Interviewer: The target is a DUF7700 domain-containing protein from a Chloroflexota bacterium, possibly one domain of it: MTMKYTKSPERTLEVGGLRFVVMHRELKGGDGGPTIEVLGPVSGQMKQVLRFDCFRKAPHYHMPSDDQKSLMLDAKVVGNGVEWSLEQVRTHMPEMLATAGYTDLSRQVDRAALAKDWTKVRDAVKAVEPAVA

The starting design is a 75-residue minibinder: MLEAARKLIERAKKLQEESGSKLVKKLLKFIKKKEREAEKDPESEKAKAEAKWYQKQIEEFERHYERWRRRQQQQ

Folding the sequences together gives this model.
Amino acid sequence: MTMKYTKSPERTLEVGGLRFVVMHRELKGGDGGPTIEVLGPVSGQMKQVLRFDCFRKAPHYHMPSDDQKSLMLDAKVVGNGVEWSLEQVRTHMPEMLATAGYTDLSRQVDRAALAKDWTKVRDAVKAVEPAVA
Amino acid sequence: MLEAARKLIERAKKLQEESGSKLVKKLLKFIKKKEREAEKDPESEKAKAEAKWYQKQIEEFERHYERWRRRQQQQ
Repeated sequence: MTMKYTKSPERTLEVGGLRFVVMHRELKGGDGGPTIEVLGPVSGQMKQVLRFDCFRKAPHYHMPSDDQKSLMLDAKVVGNGVEWSLEQVRTHMPEMLATAGYTDLSRQVDRAALAKDWTKVRDAVKAVEPAVA
Repeated sequence: MLEAARKLIERAKKLQEESGSKLVKKLLKFIKKKEREAEKDPESEKAKAEAKWYQKQIEEFERHYERWRRRQQQQ
């Protein structure tokens, strides 16, 4: 069941052959944080292939997102969820995509572009954070 | 390789036992499943990429768990 939420305006960017859609979501019940959606071409259609929900209370990620696998980001072993997610973007996208079942897309990803321009995704995550009142 | 996979499984088991992490427990199940699948096609590029990702995840988790544990002891 998808919980209702509010969200910031989205930031969309293209890096390494992938599209990243970044937003801040606040769920009913008080959880929230940045979401990083990853999209790529699958059989000629742009499809969400991974999602990182870096929430304060229940951070998790979806891999593969189509079968609704949700894996908790256990701080004892991942540390900070945003930092972990950005490291996956920077260095592990081809392996993560192959593991998720997107083998053709994994081969298409430009690893050097991601290693160079992952900071655009980092900056988008910072930009969507609400100001503390 | 079988020897590298066996080593990875043993590292993940130890980490699971020490940390109690449900994430590590789930990844251990995936690692074991994917190792059995890789035995059927050891030249698979998919299997090589999967093994690389799991290997790196366990290495990162070990480092983060050590930092977390030391922080708990200092408090």

Where do they meet?

Designer: The binder's third helix lies against the target's helical residues W84, Q88, H92, E95, M96 and T99. It also reaches a target loop running from L71 to G79, as do the binder's first two helices and their connecting turn. All structures and binding effects here are computed by a model, not measured.

Interviewer: What does the first trial, S21->A, do?

Designer: The binder's S21, in that turn, hydrogen-bonds to the target's D74 and rests against V77. Predicted affinity decreases, and the alanine variant cannot be placed reliably. The serine hydroxyl probably helps secure the turn to D74.

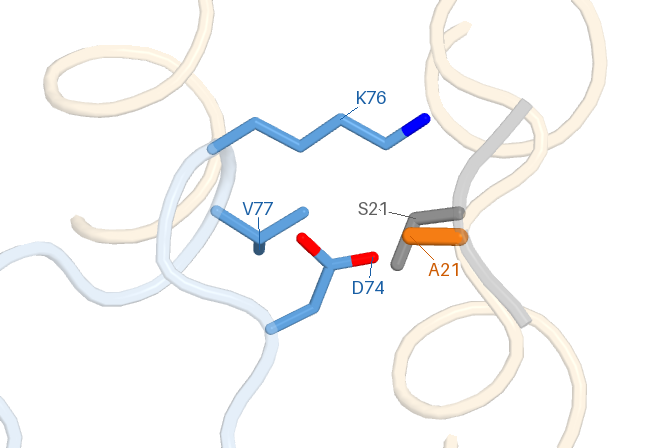
S21->A near the target's D74, K76 and V77, with the old side chain gray, the new one orange and target residues blue. Throughout, dashed lines are the polar contacts of just the one model drawn; the text counts only contacts that most of the models share.

Interviewer: And S19->D + W53->A?

Designer: S19, in the first helix, makes a backbone hydrogen bond with the target's K76. W53, in the third, lies against the target's M63, H92, E95, M96 and T99 and hydrogen-bonds to Q88. The pair brings a large predicted loss, with no dependable binding mode. Removing the broad indole ring is a plausible cause, though the substitutions are not separated.

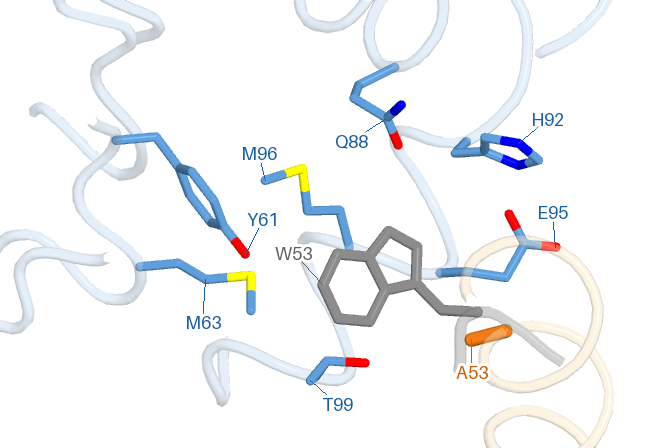
W53->A, overlaid on the earlier pose, beside the target's M63, Q88, M96 and T99.

Interviewer: What about S21->K?

Designer: This again replaces the serine touching the target's D74 and V77. It scores far below the start, and its placement is uncertain. Lysine could in principle pair with D74, but both substitutions here suggest the turn needs a side chain that is small as well as polar.

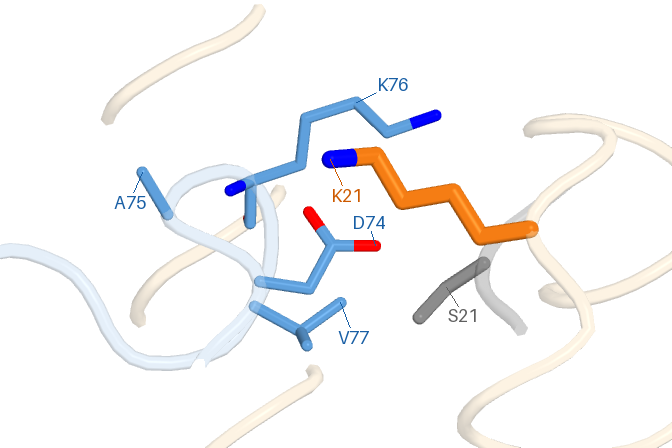
S21->K, overlaid on the earlier pose, near the target's D74 and V77.

Interviewer: How does F30->E fare?

Designer: F30, in the second helix, leans on the target's L71. Predicted affinity increases greatly, making this the running best. E30 has no persistent contact with the target, so contacts don't explain the gain. Perhaps an exposed position on a lysine-rich helix suits glutamate better than an aromatic ring.

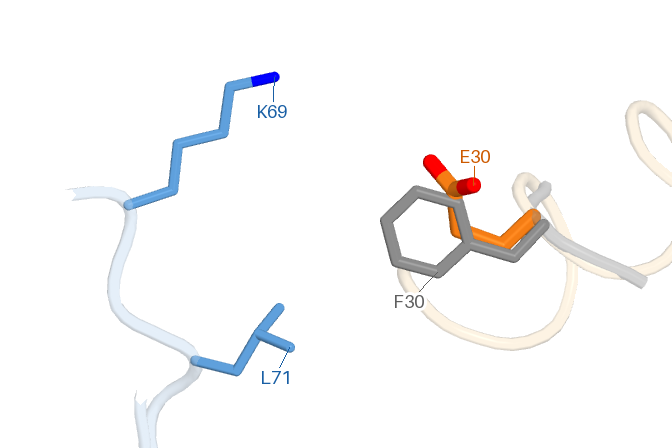
F30->E near the target's K69 and L71.

Interviewer: With E30 in place, what does W53->M do?

Designer: It replaces the tryptophan spanning the target's M63, M96 and T99 and bonded to Q88. The variant is a far poorer predicted binder, with no clear docking position. Methionine is hydrophobic, but presumably cannot substitute for a flat ring with a hydrogen-bond donor.

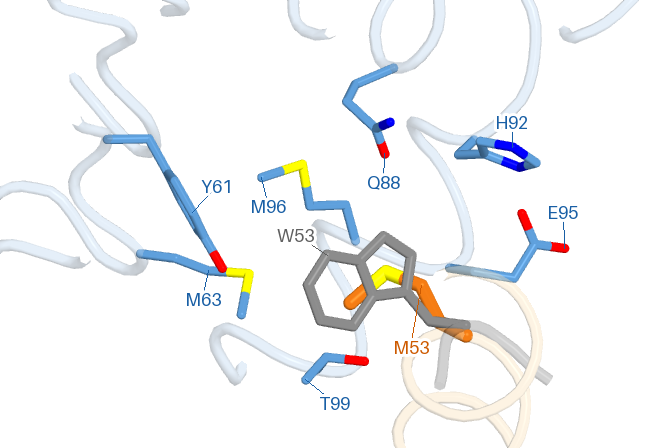
W53->M, overlaid on the earlier pose, beside the target's M63, Q88 and M96.

Interviewer: Next is H64->Y + Y65->D.

Designer: Both are in the third helix. H64 touches the target's V77 and V78, while Y65 shares a backbone-to-backbone hydrogen bond with K76. Together they are expected to reduce affinity sharply, and the model finds no convincing arrangement. Tyrosine may crowd the loop, or aspartate may weaken the helix.

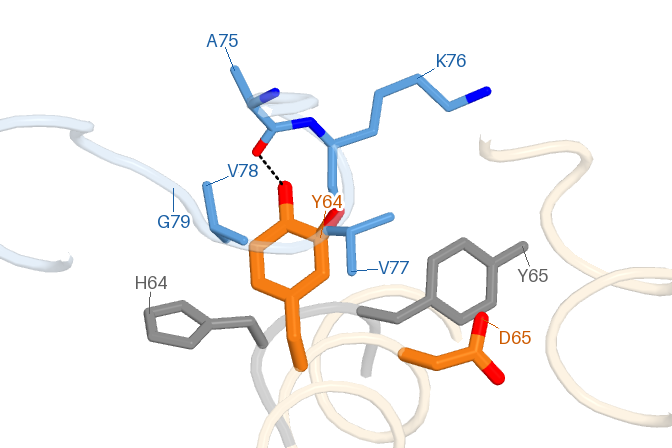
H64->Y + Y65->D beside the target's K76, V77 and V78.

Interviewer: And L23->A + H64->Y?

Designer: L23, in the second helix, contacts the target's L73, and H64 sits against the same valines. The predicted loss is large, and the pose is again unresolved. The shared tyrosine is suspect, but shortening L23 could also cost hydrophobic contact.

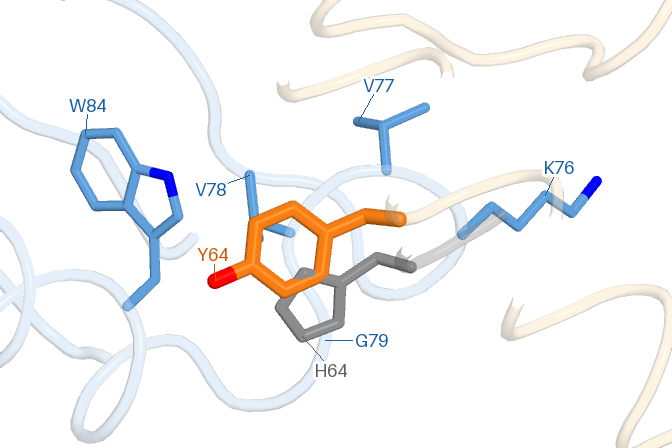
H64->Y near the target's V77, V78 and G79.

Interviewer: What happens with G20->R + E60->L?

Designer: G20, in the turn, grazes the target's K76. E60, in the third helix, hydrogen-bonds to the target's H92 but lies near the similarly charged E87. This scores above the running best and replaces it. R20 still only grazes K76, while L60 lightly brushes V77, W84, E87 and Q88. Relieving the repulsion may outweigh the lost hydrogen bond, though neither substitution can be credited alone.

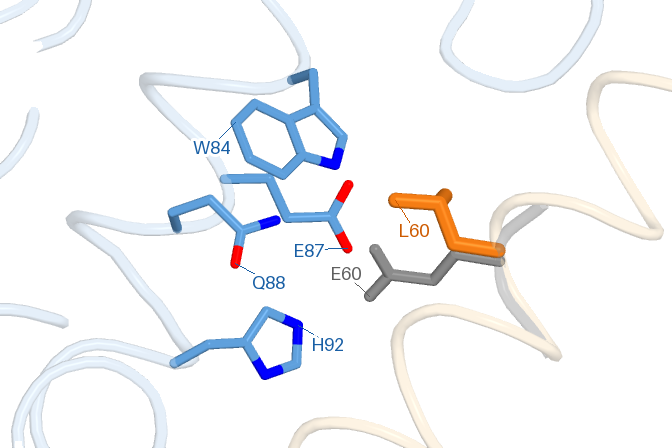
E60->L among the target's W84, E87, Q88 and H92.

Interviewer: From that design, what about R20->G + A49->F?

Designer: R20 has its faint contact with the target's K76, and A49, in the third helix, sits against E95. Predicted affinity decreases steeply. The binder adopts another pose, with F49 on the target's T91 and H92 and G20 making no lasting contact. The ring may not fit where alanine does, although the reversion could contribute.

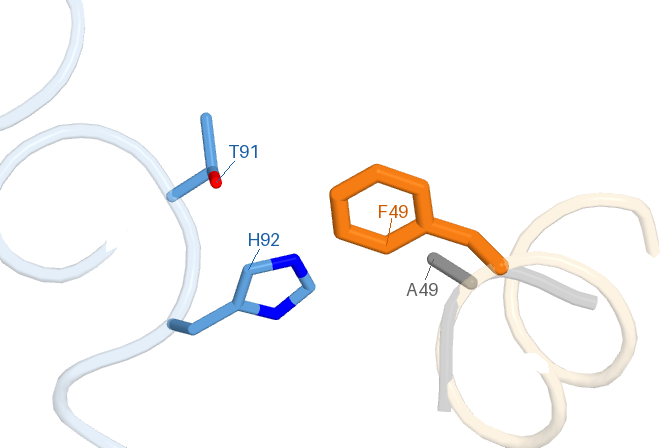
A49->F near the target's T91 and H92, with the old binder overlaid on the new pose.

Interviewer: And K46->A?

Designer: K46, earlier in the third helix, skims the target's A98 and T103. Predicted affinity is essentially unchanged, so the running best keeps its lysine. A46 settles against T103, suggesting that this edge position needs neither length nor charge.

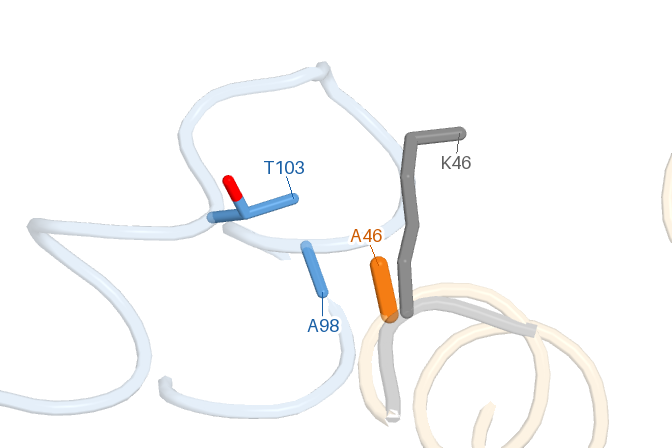
K46->A near the target's A98 and T103.

Interviewer: What does Y65->R do?

Designer: Y65 holds the backbone hydrogen bond to the target's K76. Arginine makes a much poorer predicted binder. R65 touches V77 instead, and other contacts disappear: the binder's A49 with E95, Y54 with T99, and W68 with K76. Although the original bond uses the backbone, the tyrosine ring may help position the whole helix.

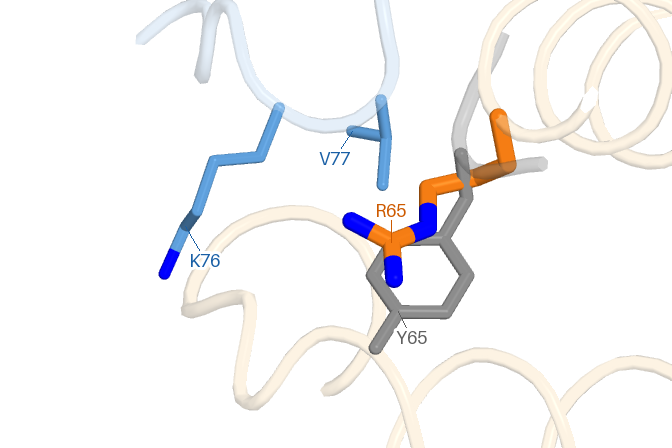
Y65->R beside the target's K76 and V77.

Interviewer: How about K46->M + Y54->N?

Designer: K46 has only glancing contact with the target's A98 and T103, while Y54, also in the third helix, rests on T99. The pair scores far below the running best and has no trustworthy pose. Since position 46 tolerates alanine, losing the tyrosine seems the likelier cause, but methionine is not tested alone.

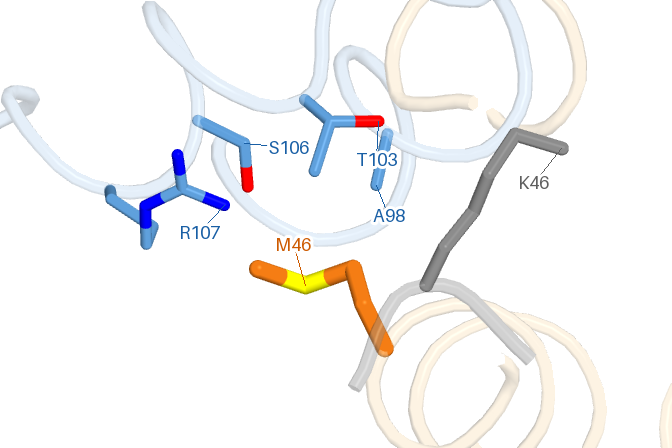
K46->M, overlaid on the earlier pose, near the target's A98 and T103.

Interviewer: And A49->F + H64->Q?

Designer: A49 touches the target's E95, and H64 lies along V77, V78 and G79. A large predicted loss follows. In a changed pose, F49 meets the target's T91 and H92, while Q64 touches M72 and hydrogen-bonds to the backbone of S70 and M72. Both F49 variants relocate, hinting that bulk there displaces the helix. The new hydrogen bonds evidently don't compensate.

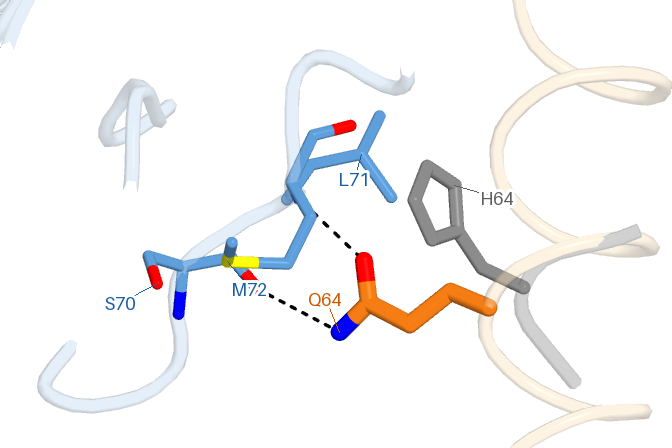
H64->Q near the target's S70 and M72, with the old binder overlaid on the new pose.

Interviewer: What comes of W53->N?

Designer: W53 covers the target's M63, E95, M96 and T99 and bonds to Q88. Asparagine is expected to reduce affinity greatly, leaving the binding mode uncertain. It can donate a hydrogen bond but offers little nonpolar surface. Taken with alanine and methionine, this suggests the site needs the full indole.

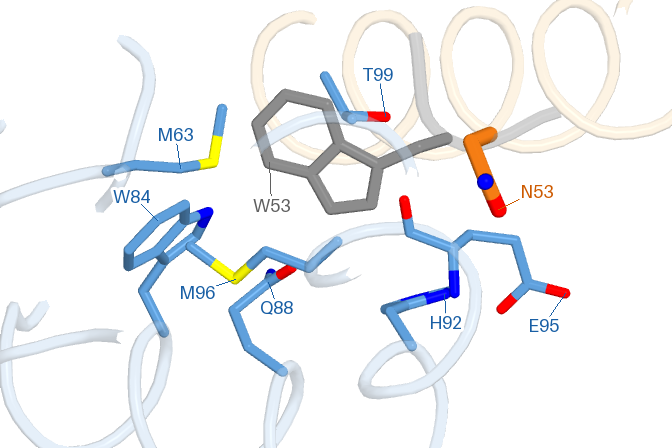
W53->N, overlaid on the earlier pose, beside the target's M63, Q88 and M96.

Interviewer: What about S19->H?

Designer: S19 makes the backbone hydrogen bond with the target's K76. Predicted affinity decreases sharply. H19 keeps that bond and adds contact with V77, but the binder's S21 loses V77, A49 loses E95, and H64 loses G79. The larger ring probably nudges the binder out of its close fit.

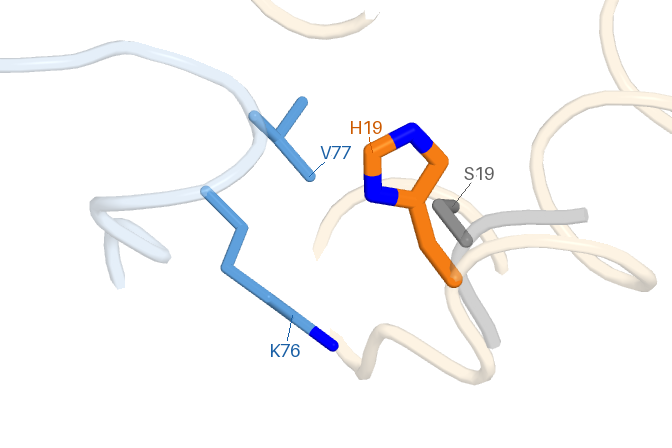
S19->H beside the target's K76 and V77.

Interviewer: And K22->F + E50->D?

Designer: K22, in the second helix, just reaches the target's D74. E50, in the third, lies against T99. The variant is a far poorer predicted binder and docks differently. F22 brushes the target's D67, and D50 sits near the negative E95. Repulsion may contribute, as may losing a positive charge near D74.

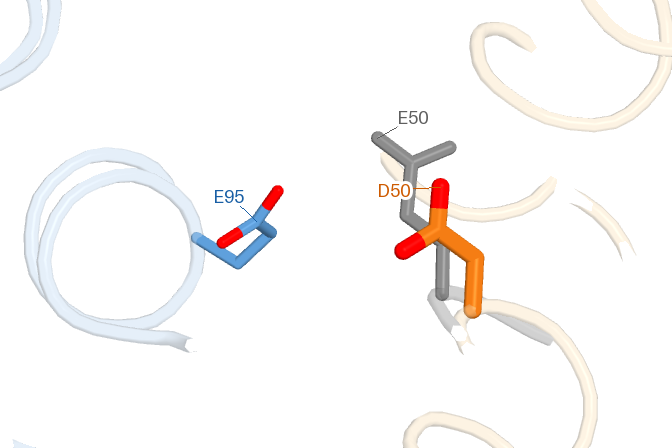
E50->D near the target's E95, with the old binder overlaid on the new pose.

Interviewer: Which design comes out best overall?

Designer: The one carrying G20->R + F30->E + E60->L, which scores far above the start and has a confidently predicted interface.

Its sequence is: MLEAARKLIERAKKLQEESRSKLVKKLLKEIKKKEREAEKDPESEKAKAEAKWYQKQIELFERHYERWRRRQQQQ

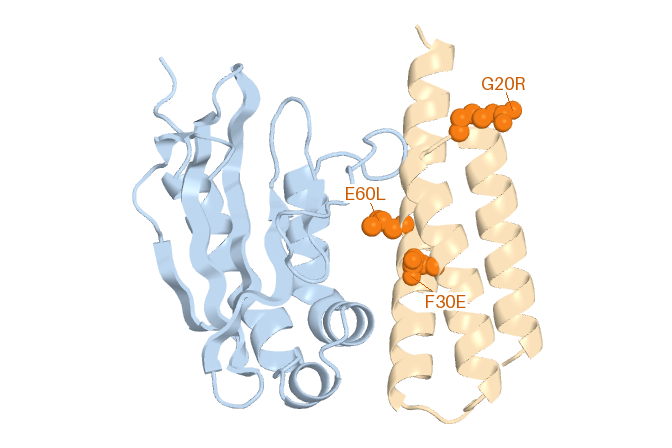
The final complex, with the target pale blue, the binder pale orange and side chains that differ from the start as orange spheres.

Interviewer: What does this target want from a binder?

Designer: The predictions favor a firm hold on two patches. On the target's helical patch, they favor tryptophan at binder position 53, covering M63 and M96 and bonding to Q88. A small A49 and an aromatic Y54 also seem preferred, though that evidence comes from paired substitutions. The binder's K52 salt bridge to E95 and Q57 hydrogen bonds to W84 and Q88 persist but are untested.

At the target's D74 to G79 loop, the predictions favor serines at binder positions 19 and 21, tyrosine at 65 and probably histidine at 64, with V24, F61 and W68 supplying nonpolar contact. Away from these anchors, they favor glutamate over phenylalanine at 30, and R20 together with L60, while 46 tolerates alanine. They argue against shrinking W53, adding bulk at 19, 21 or 49 and, more tentatively, placing acidic side chains close to the target's E87 or E95.